# Side-chain swaps on a nanobody against PqqD

The surface this nanobody covered on bacterial coenzyme PQQ synthesis protein D (PqqD) consisted of a stretch of β-strand and the helices beside it, with hydrophobic side chains lying among polar and charged ones. All structures and binding effects here came from computer modelling, and none was measured.

Target sequence: MRRKINKNDNLLELIPLKNEKFDWKINEEGLVQVIILRNSMLDRIVRVFFNTPKFMKIDLDKYGSFIWNCIDGTKNIEEIGQKFKEKFGEEVEPLYERLVTYINILRNNKFIKLVKESDIND

Starting nanobody: QVQLVESGGGSVQAGGSLRLSCAASGSISSLKYMGWFRQAPGKEREGVAALFTGGFLTYYANSVKGRFTVSLDNAKNTVYLQMNSLKPEDTALYYCAAIDKDLGLPLSPDDFDYWGQGTQVTVSA

In silico complex, binder last:
């Protein structure tokens, strides 16, 4: 019997999926850069009044980039954590605390969504 | 309350480097984002660089990308802006800013609640 996603007690079993509304690329340093398009009516007004750019670019560091590249719809957060530890060893401890924090940042900013394995179609 | 104090400004010739510091004090354990804005005379305040205090990501204005680096020393509660390859158009009053909310990435001055007094950077040709 699966539980609803509610606090963080089931988080490690969830599978992150990149939000297709955001483009991303590898920058000149080999790190991931996520691209934000600001084009809502409010964003247009802000751009005109505050001269802010239409596109914003978010640079991920080496840890963030590695985790981003693991987000391919085939691994839950626990499995991503195991690969993260395998790649970087002790320097990423406390592993799951840091990973969960980062995943929550990505989810809260809509760069990813979290799904149960049973909810994956295709 | 949160207090932000900038330092490290000054005058430098084009091509030079400066490092700005912003020390945070007060109720700082809840700060989520910190960053730098700048304002040149006759222009609007614009974003320069920002980071999440927990690590993993930073973001920069296109005009400074590759030349400026924002970083955080959690032990000292201090955010830095390393400015390399400075150009005369980088001349501005630089402000440190912070916010203790995570309502999405803060991208404009209106998204930040706490501000320093600013430190002047002047780059001569």
């Amino acid at each position: 019997m699966r539980r609803k996603i509610n606090k963080n007690d089931n988080l490690l079993e969830l599978i992150p999926l990149k939000n297709e509304k955001f483009d991303w690329k590898i920058n000149e340093e080999g790190l991931v850069q996520v691209i934000i398009l600001r084009n809502s009516m409010l964003d247009r007004i802000v751009r005109v009044f505050f001269n802010t750019p239409k596109f914003m670019k978010i640079d991920l560091d080496k840890y963030g980039s590695f985790i981003w590249n693991c987000i391919d719809g085939t691994k839950n957060i626990e499995e991503i954590g195991q690969k993260f530890k395998e790649k970087f060893g002790e320097e990423v401890e406390p592993l799951y605390e840091r990973l969960v924090t980062y995943i929550n940042i990505l989810r809260n900013n809509k760069f990813i969504k979290l799904v149960k394995e049973s909810d994956i179609n295709d | 309350q949160v207090q932000l104090v900038e330092s490290g400004g000054g005058s430098v010739q084009a091509g030079g480097s400066l490092r700005l510091s912003c020390a945070a004090s007060g109720s700082i354990s809840s700060l989520k984002y910190m960053g730098w804005f700048r304002q040149a005379p006759g222009k609007e305040r614009e974003g320069v660089a920002a980071l999440f205090t927990g690590g993993f990501l930073t973001y920069y204005a296109n005009s400074v990308k590759g030349r400026f680096t924002v970083s955080l020393d959690n032990a000292k509660n201090t955010v830095y802006l390393q400015m390399n390859s400075l150009k005369p158009e980088d001349t501005a009053l630089y402000y440190c800013a912070a916010i203790d909310k995570d309502l999405g990435l803060p991208l404009s001055p209106d998204d930040f609640d706490y501000w320093g007094q600013g430190t002047q950077v002047t780059v001569s040709a």

Numbering runs sequentially along each chain, not by an antibody scheme. Each variant was built on the best design so far, the incumbent, and compared with it.

## 1. p.Leu105Ile and p.Leu107Phe

The mutant with p.Leu105Ile and p.Leu107Phe, both in CDR3, showed enhanced predicted binding. The binder's Ile105, like the leucine, lay against target Ile58, Asn109 and Phe111 and made a backbone hydrogen bond to Asn109. Phe107 took over the contact with target Met56. With the partners unchanged, a better hydrophobic fit was plausible, though neither swap could be credited alone. Both were carried forward.

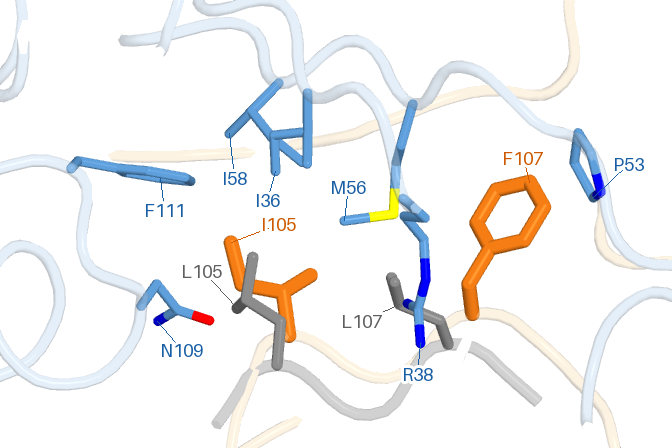
p.Leu105Ile and p.Leu107Phe near target Met56, Ile58, Asn109 and Phe111, with old side chains gray, new ones orange and target residues blue. These views use one predicted model apiece and draw its polar contacts as dashes; a bond that most other predictions lack is treated as absent in the text.

## 2. p.Asp102Asn

With p.Asp102Asn in CDR3, the binder's modelled hold loosened sharply. The aspartate had only grazed target Ile105 and Asn108, and the asparagine made no stable contact. That small difference did not explain the drop, although the charge may have mattered to the loop. The incumbent stayed.

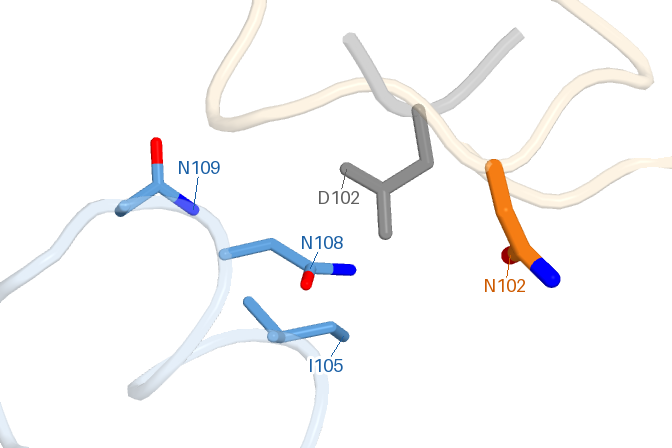
p.Asp102Asn beside target Ile105, Asn108 and Asn109.

## 3. p.Phe56Ile

The variant with p.Phe56Ile in CDR2 had lower predicted affinity than the incumbent. The phenylalanine had nestled against target Tyr63, Gly64, Arg98 and Tyr102 while its backbone bonded to Asp61. Isoleucine kept the backbone-to-backbone bond and touched target Tyr102 and Ile105, but lost the rest. A short, branched side chain probably could not fill the ring's space, and the swap was dropped.

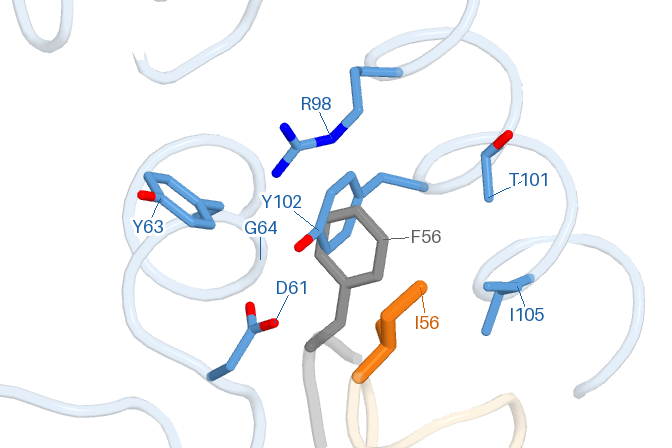
p.Phe56Ile among target Asp61, Tyr63, Gly64, Arg98, Tyr102 and Ile105.

## 4. p.Phe52Tyr and p.Gly104Arg

The variant pairing p.Phe52Tyr in CDR2 with p.Gly104Arg in CDR3 was expected to bind more tightly than the incumbent. Tyr52 kept the ring's contacts with target Thr101 and Ile105. Arg104 merely brushed target Asn108 and Asn109, much as glycine had brushed Asn109.

Elsewhere, the binder's Leu57 gained target Leu60, Tyr102 and Ile105, while its Phe107 left target Met56. CDR2 may have settled more snugly, but which swap was responsible remained open. Both were retained.

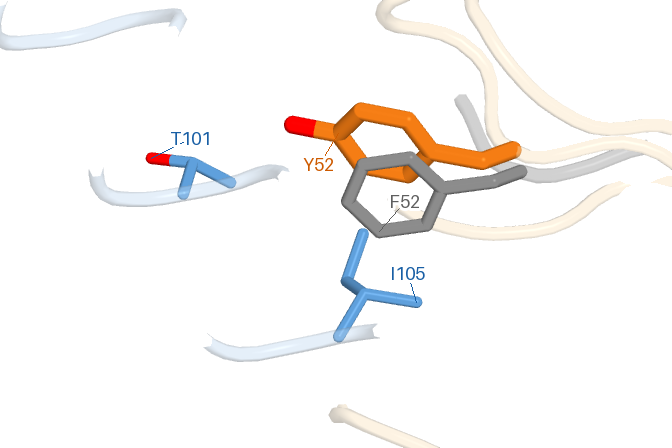
p.Phe52Tyr next to target Thr101 and Ile105.

## 5. p.Leu57Thr and p.Phe107Ile

The mutant with p.Leu57Thr in CDR2 and p.Phe107Ile in CDR3 had greatly diminished predicted binding, and the model could not place it reliably. Leu57 had rested on target Ile58, Leu60, Tyr102 and Ile105, whereas Phe107 had only skimmed target Pro53. A small, polar threonine in that greasy patch was the likelier culprit, though it was not tested alone. Neither swap was kept.

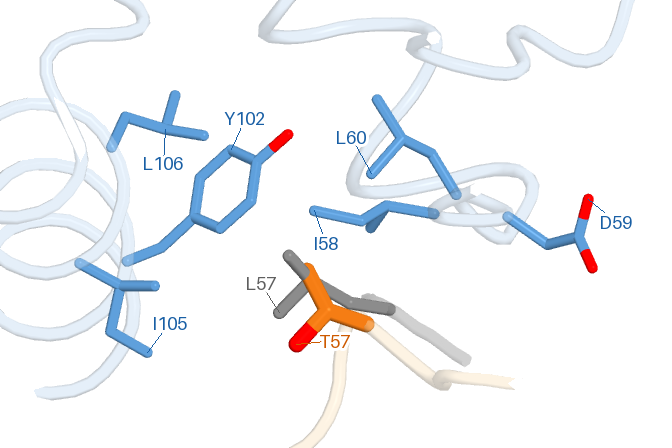
p.Leu57Thr facing target Ile58, Leu60, Tyr102 and Ile105.

## 6. p.Arg104Pro and p.Ile105Pro

With p.Arg104Pro and p.Ile105Pro in CDR3, the predicted grip slackened drastically, leaving no trustworthy binding mode. Arg104 had been peripheral, but the binder's Ile105 had contacted target Ile36, Met56, Ile58, Asn109 and Phe111 and bonded to Asn109 through its backbone. Proline restricts the backbone and lacks an amide hydrogen, so the pair may have distorted this segment. The incumbent stood.

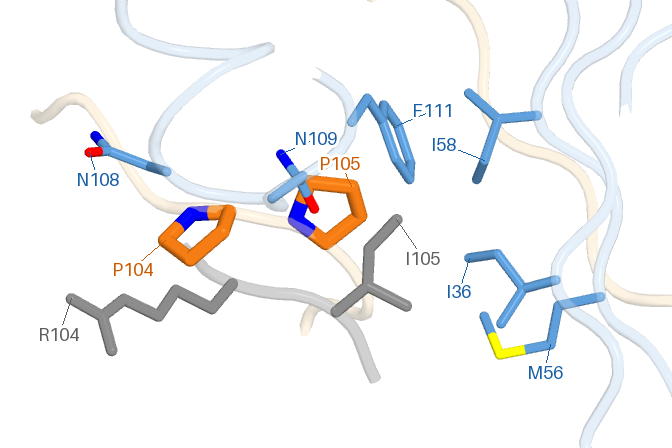
p.Arg104Pro and p.Ile105Pro near target Ile58, Asn108, Asn109 and Phe111.

## 7. p.Phe56Lys

For the CDR2 variant p.Phe56Lys, computed affinity fell far below the incumbent's, and no dependable complex emerged. In the incumbent, the ring was surrounded by target Tyr63, Gly64, Ile67, Phe84, Arg98 and Tyr102. Lysine offered no flat face and would have brought a positive charge into a largely hydrophobic site near Arg98, which probably made it harsher than isoleucine. It was discarded.

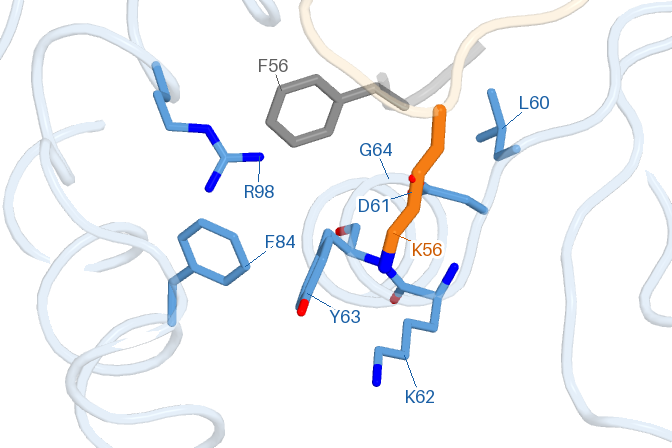
p.Phe56Lys laid onto the earlier design's pose, near target Asp61, Tyr63, Phe84 and Arg98.

## 8. p.Phe56Leu and p.Leu103His

The variant combining p.Phe56Leu in CDR2 and p.Leu103His in CDR3 was expected to bind much less tightly, and its placement was uncertain. Leu103 had only fleetingly met target Asn109, while Phe56 had been extensively engaged. Losing the ring fitted the other results at position 56, but the histidine could also have contributed. Both swaps were set aside.

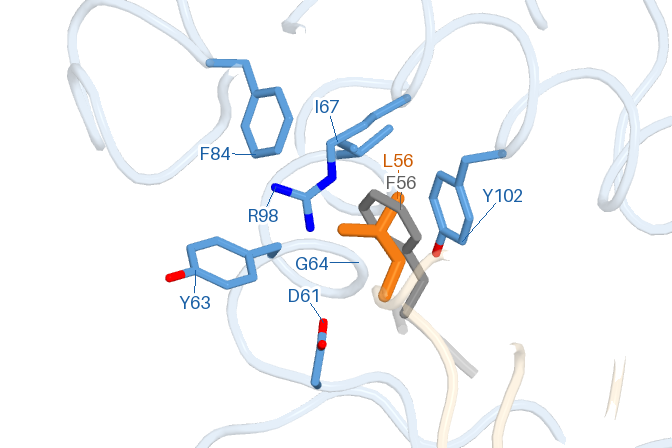
p.Phe56Leu among target Tyr63, Ile67, Phe84, Arg98 and Tyr102.

## 9. p.Tyr52Gly and p.Pro106Gly

The mutant with p.Tyr52Gly in CDR2 and p.Pro106Gly in CDR3 lost a great deal of predicted binding and had no convincing pose. Tyr52 had covered target Thr101 and Ile105, and Pro106 had leaned on target Arg38. The glycines removed those side chains and probably made both loops floppier, though the blame could not be divided. The incumbent remained.

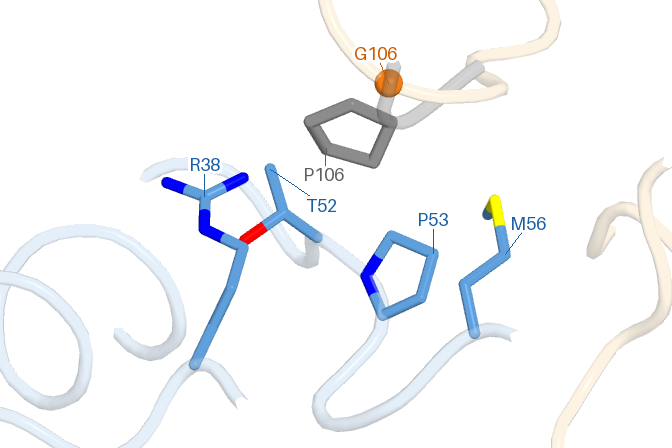
p.Pro106Gly laid onto the earlier design's pose, near target Arg38, Pro53 and Met56.

## 10. p.Pro106Ile

With p.Pro106Ile alone in CDR3, the computed hold weakened severely, and the model found no reliable arrangement. Isoleucine could in principle have supplied nonpolar contact with target Arg38 too. Proline's value therefore seemed to lie in shaping the loop, which also fitted the glycine variant. The proline stayed.

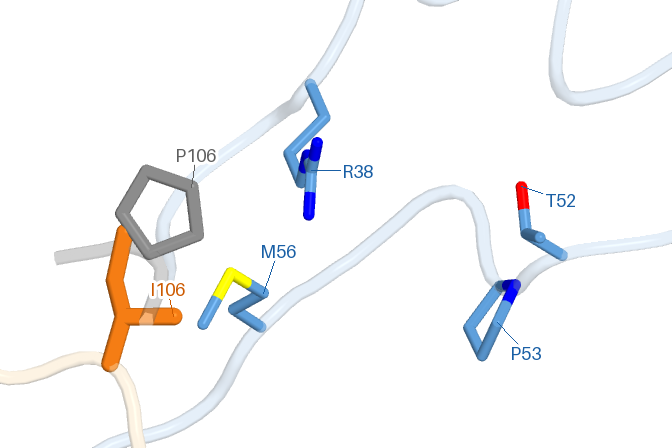
p.Pro106Ile near target Arg38, Thr52, Pro53 and Met56.

## 11. p.Leu57Phe

In the CDR2 variant p.Leu57Phe, predicted affinity rose above the incumbent's. Phenylalanine met the same target residues as leucine (Ile58, Leu60, Tyr102 and Ile105) and presumably filled that hydrophobic patch more completely.

In CDR3, Leu103 gained a backbone hydrogen bond to target Asn108, Ile105 reached the target's own Ile105, and Phe107 reached target Ile36. Some contacts went, including that of the binder's Tyr52 with target Thr101. This variant became the incumbent.

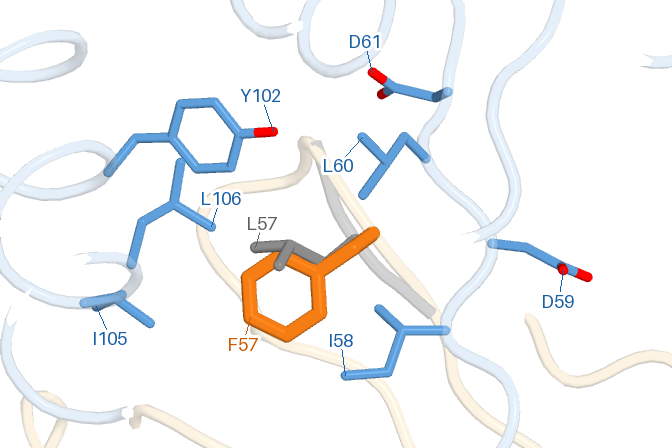
p.Leu57Phe against target Ile58, Leu60, Tyr102 and Ile105.

## 12. p.Leu103Ser and p.Ile105Pro

The variant with p.Leu103Ser and p.Ile105Pro in CDR3 was expected to bind far more weakly and could not be positioned with confidence. Leu103 had by then been lying on target Asn104 and Asn108, with backbone bonds to Asn108 and Asn109. Serine would have covered less of that helix, and proline may have disturbed the neighbouring bond from binder position 105 to target Asn109. Neither effect was isolated, and neither swap was kept.

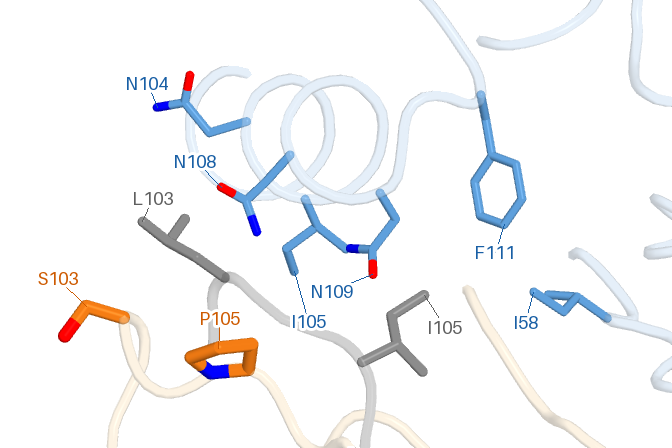
p.Leu103Ser and p.Ile105Pro laid onto the earlier design's pose, near target Asn104, Asn108, Asn109 and Phe111.

## 13. p.Tyr59Leu

The CDR2 mutant p.Tyr59Leu showed diminished predicted binding. Leucine still touched target Ile58, but the binder's Phe56 lost target Ile67, and backbone bonds from binder Leu103 to target Asn108 and from binder Ile105 to target Asn109 disappeared. Despite new packing by Leu103, the broader tyrosine seemed to seat the loops better. It was retained.

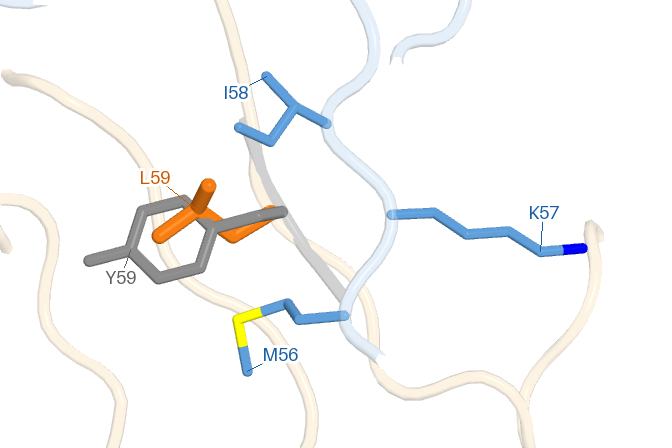
p.Tyr59Leu alongside target Met56, Lys57 and Ile58.

## 14. p.Ile105Leu and p.Phe107Val

With p.Ile105Leu and p.Phe107Val in CDR3, the modelled hold became much looser. Leu105 preserved the isoleucine's contacts, while Val107 kept target Met56 but lost Ile36. The binder's Tyr59 also left target Ile58, and its Tyr60 lost a backbone bond with target Lys57. Valine may have been too small, though the swaps were not separated. The incumbent held.

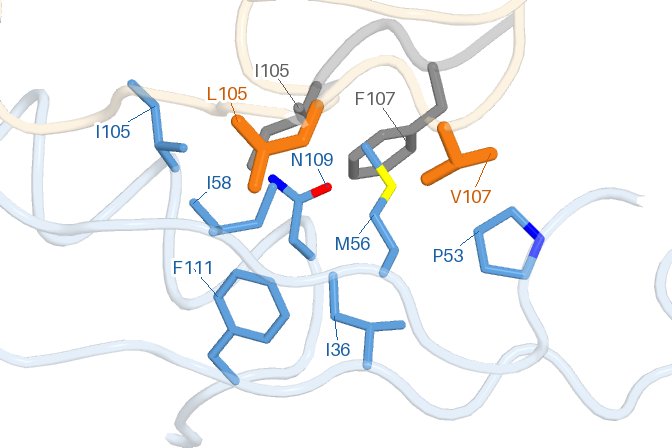
p.Ile105Leu and p.Phe107Val near target Ile36, Met56, Ile58 and Phe111.

## 15. p.Pro109Arg

For the CDR3 variant p.Pro109Arg, predicted affinity decreased relative to the incumbent. Neither side chain had a lasting contact with the target, yet the backbone bond between binder Tyr60 and target Lys57 was lost. The effect was presumably indirect, perhaps through loop shape, and the swap was not adopted.

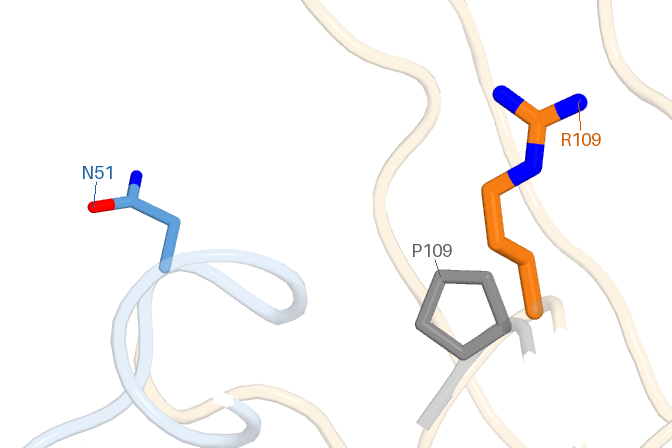
p.Pro109Arg with target Asn51.

## The resulting design

Variant 11 was the best overall, carrying p.Phe52Tyr, p.Leu57Phe, p.Gly104Arg, p.Leu105Ile and p.Leu107Phe. It was predicted to bind far better than the starting nanobody, with a confidently modelled interface.

Final nanobody: QVQLVESGGGSVQAGGSLRLSCAASGSISSLKYMGWFRQAPGKEREGVAALYTGGFFTYYANSVKGRFTVSLDNAKNTVYLQMNSLKPEDTALYYCAAIDKDLRIPFSPDDFDYWGQGTQVTVSA

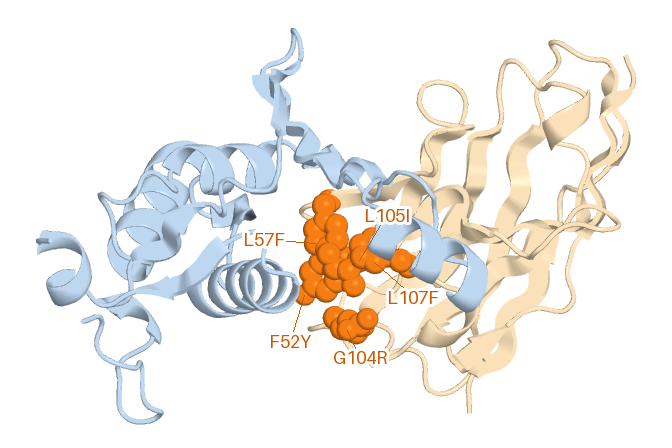
The whole final complex, with the target pale blue, the binder pale orange and side chains differing from the start as orange spheres.

## What PqqD wants from a binder

The predictions favored aromatic side chains in CDR2. The clearest cases were Phe56, in the pocket around target Tyr63, Phe84, Arg98 and Tyr102; Phe57, over target Ile58, Leu60, Tyr102 and Ile105; and Tyr59, on target Ile58. Tyr52 added a ring against target Ile105. Binder Thr58 and Tyr60 paired backbones with target Asp59 and Lys57, and framework Lys65 formed a salt bridge with Asp59.

In CDR3, the predictions favored substantial hydrophobic residues, although these were only varied in pairs: Leu103 along target Asn104 and Asn108, Ile105 against target Ile105 and Phe111, and Phe107 over target Ile36 and Met56. Backbone bonds to target Asn108 and Asn109 accompanied that packing.

They disfavored aliphatic or charged replacements at binder position 56, and paired swaps that shrank the contact residues or put proline at 105. They also favored leaving the binder's Asp102, Pro106 and Pro109 alone, since replacing each hurt predicted binding despite little or no direct contact with the target.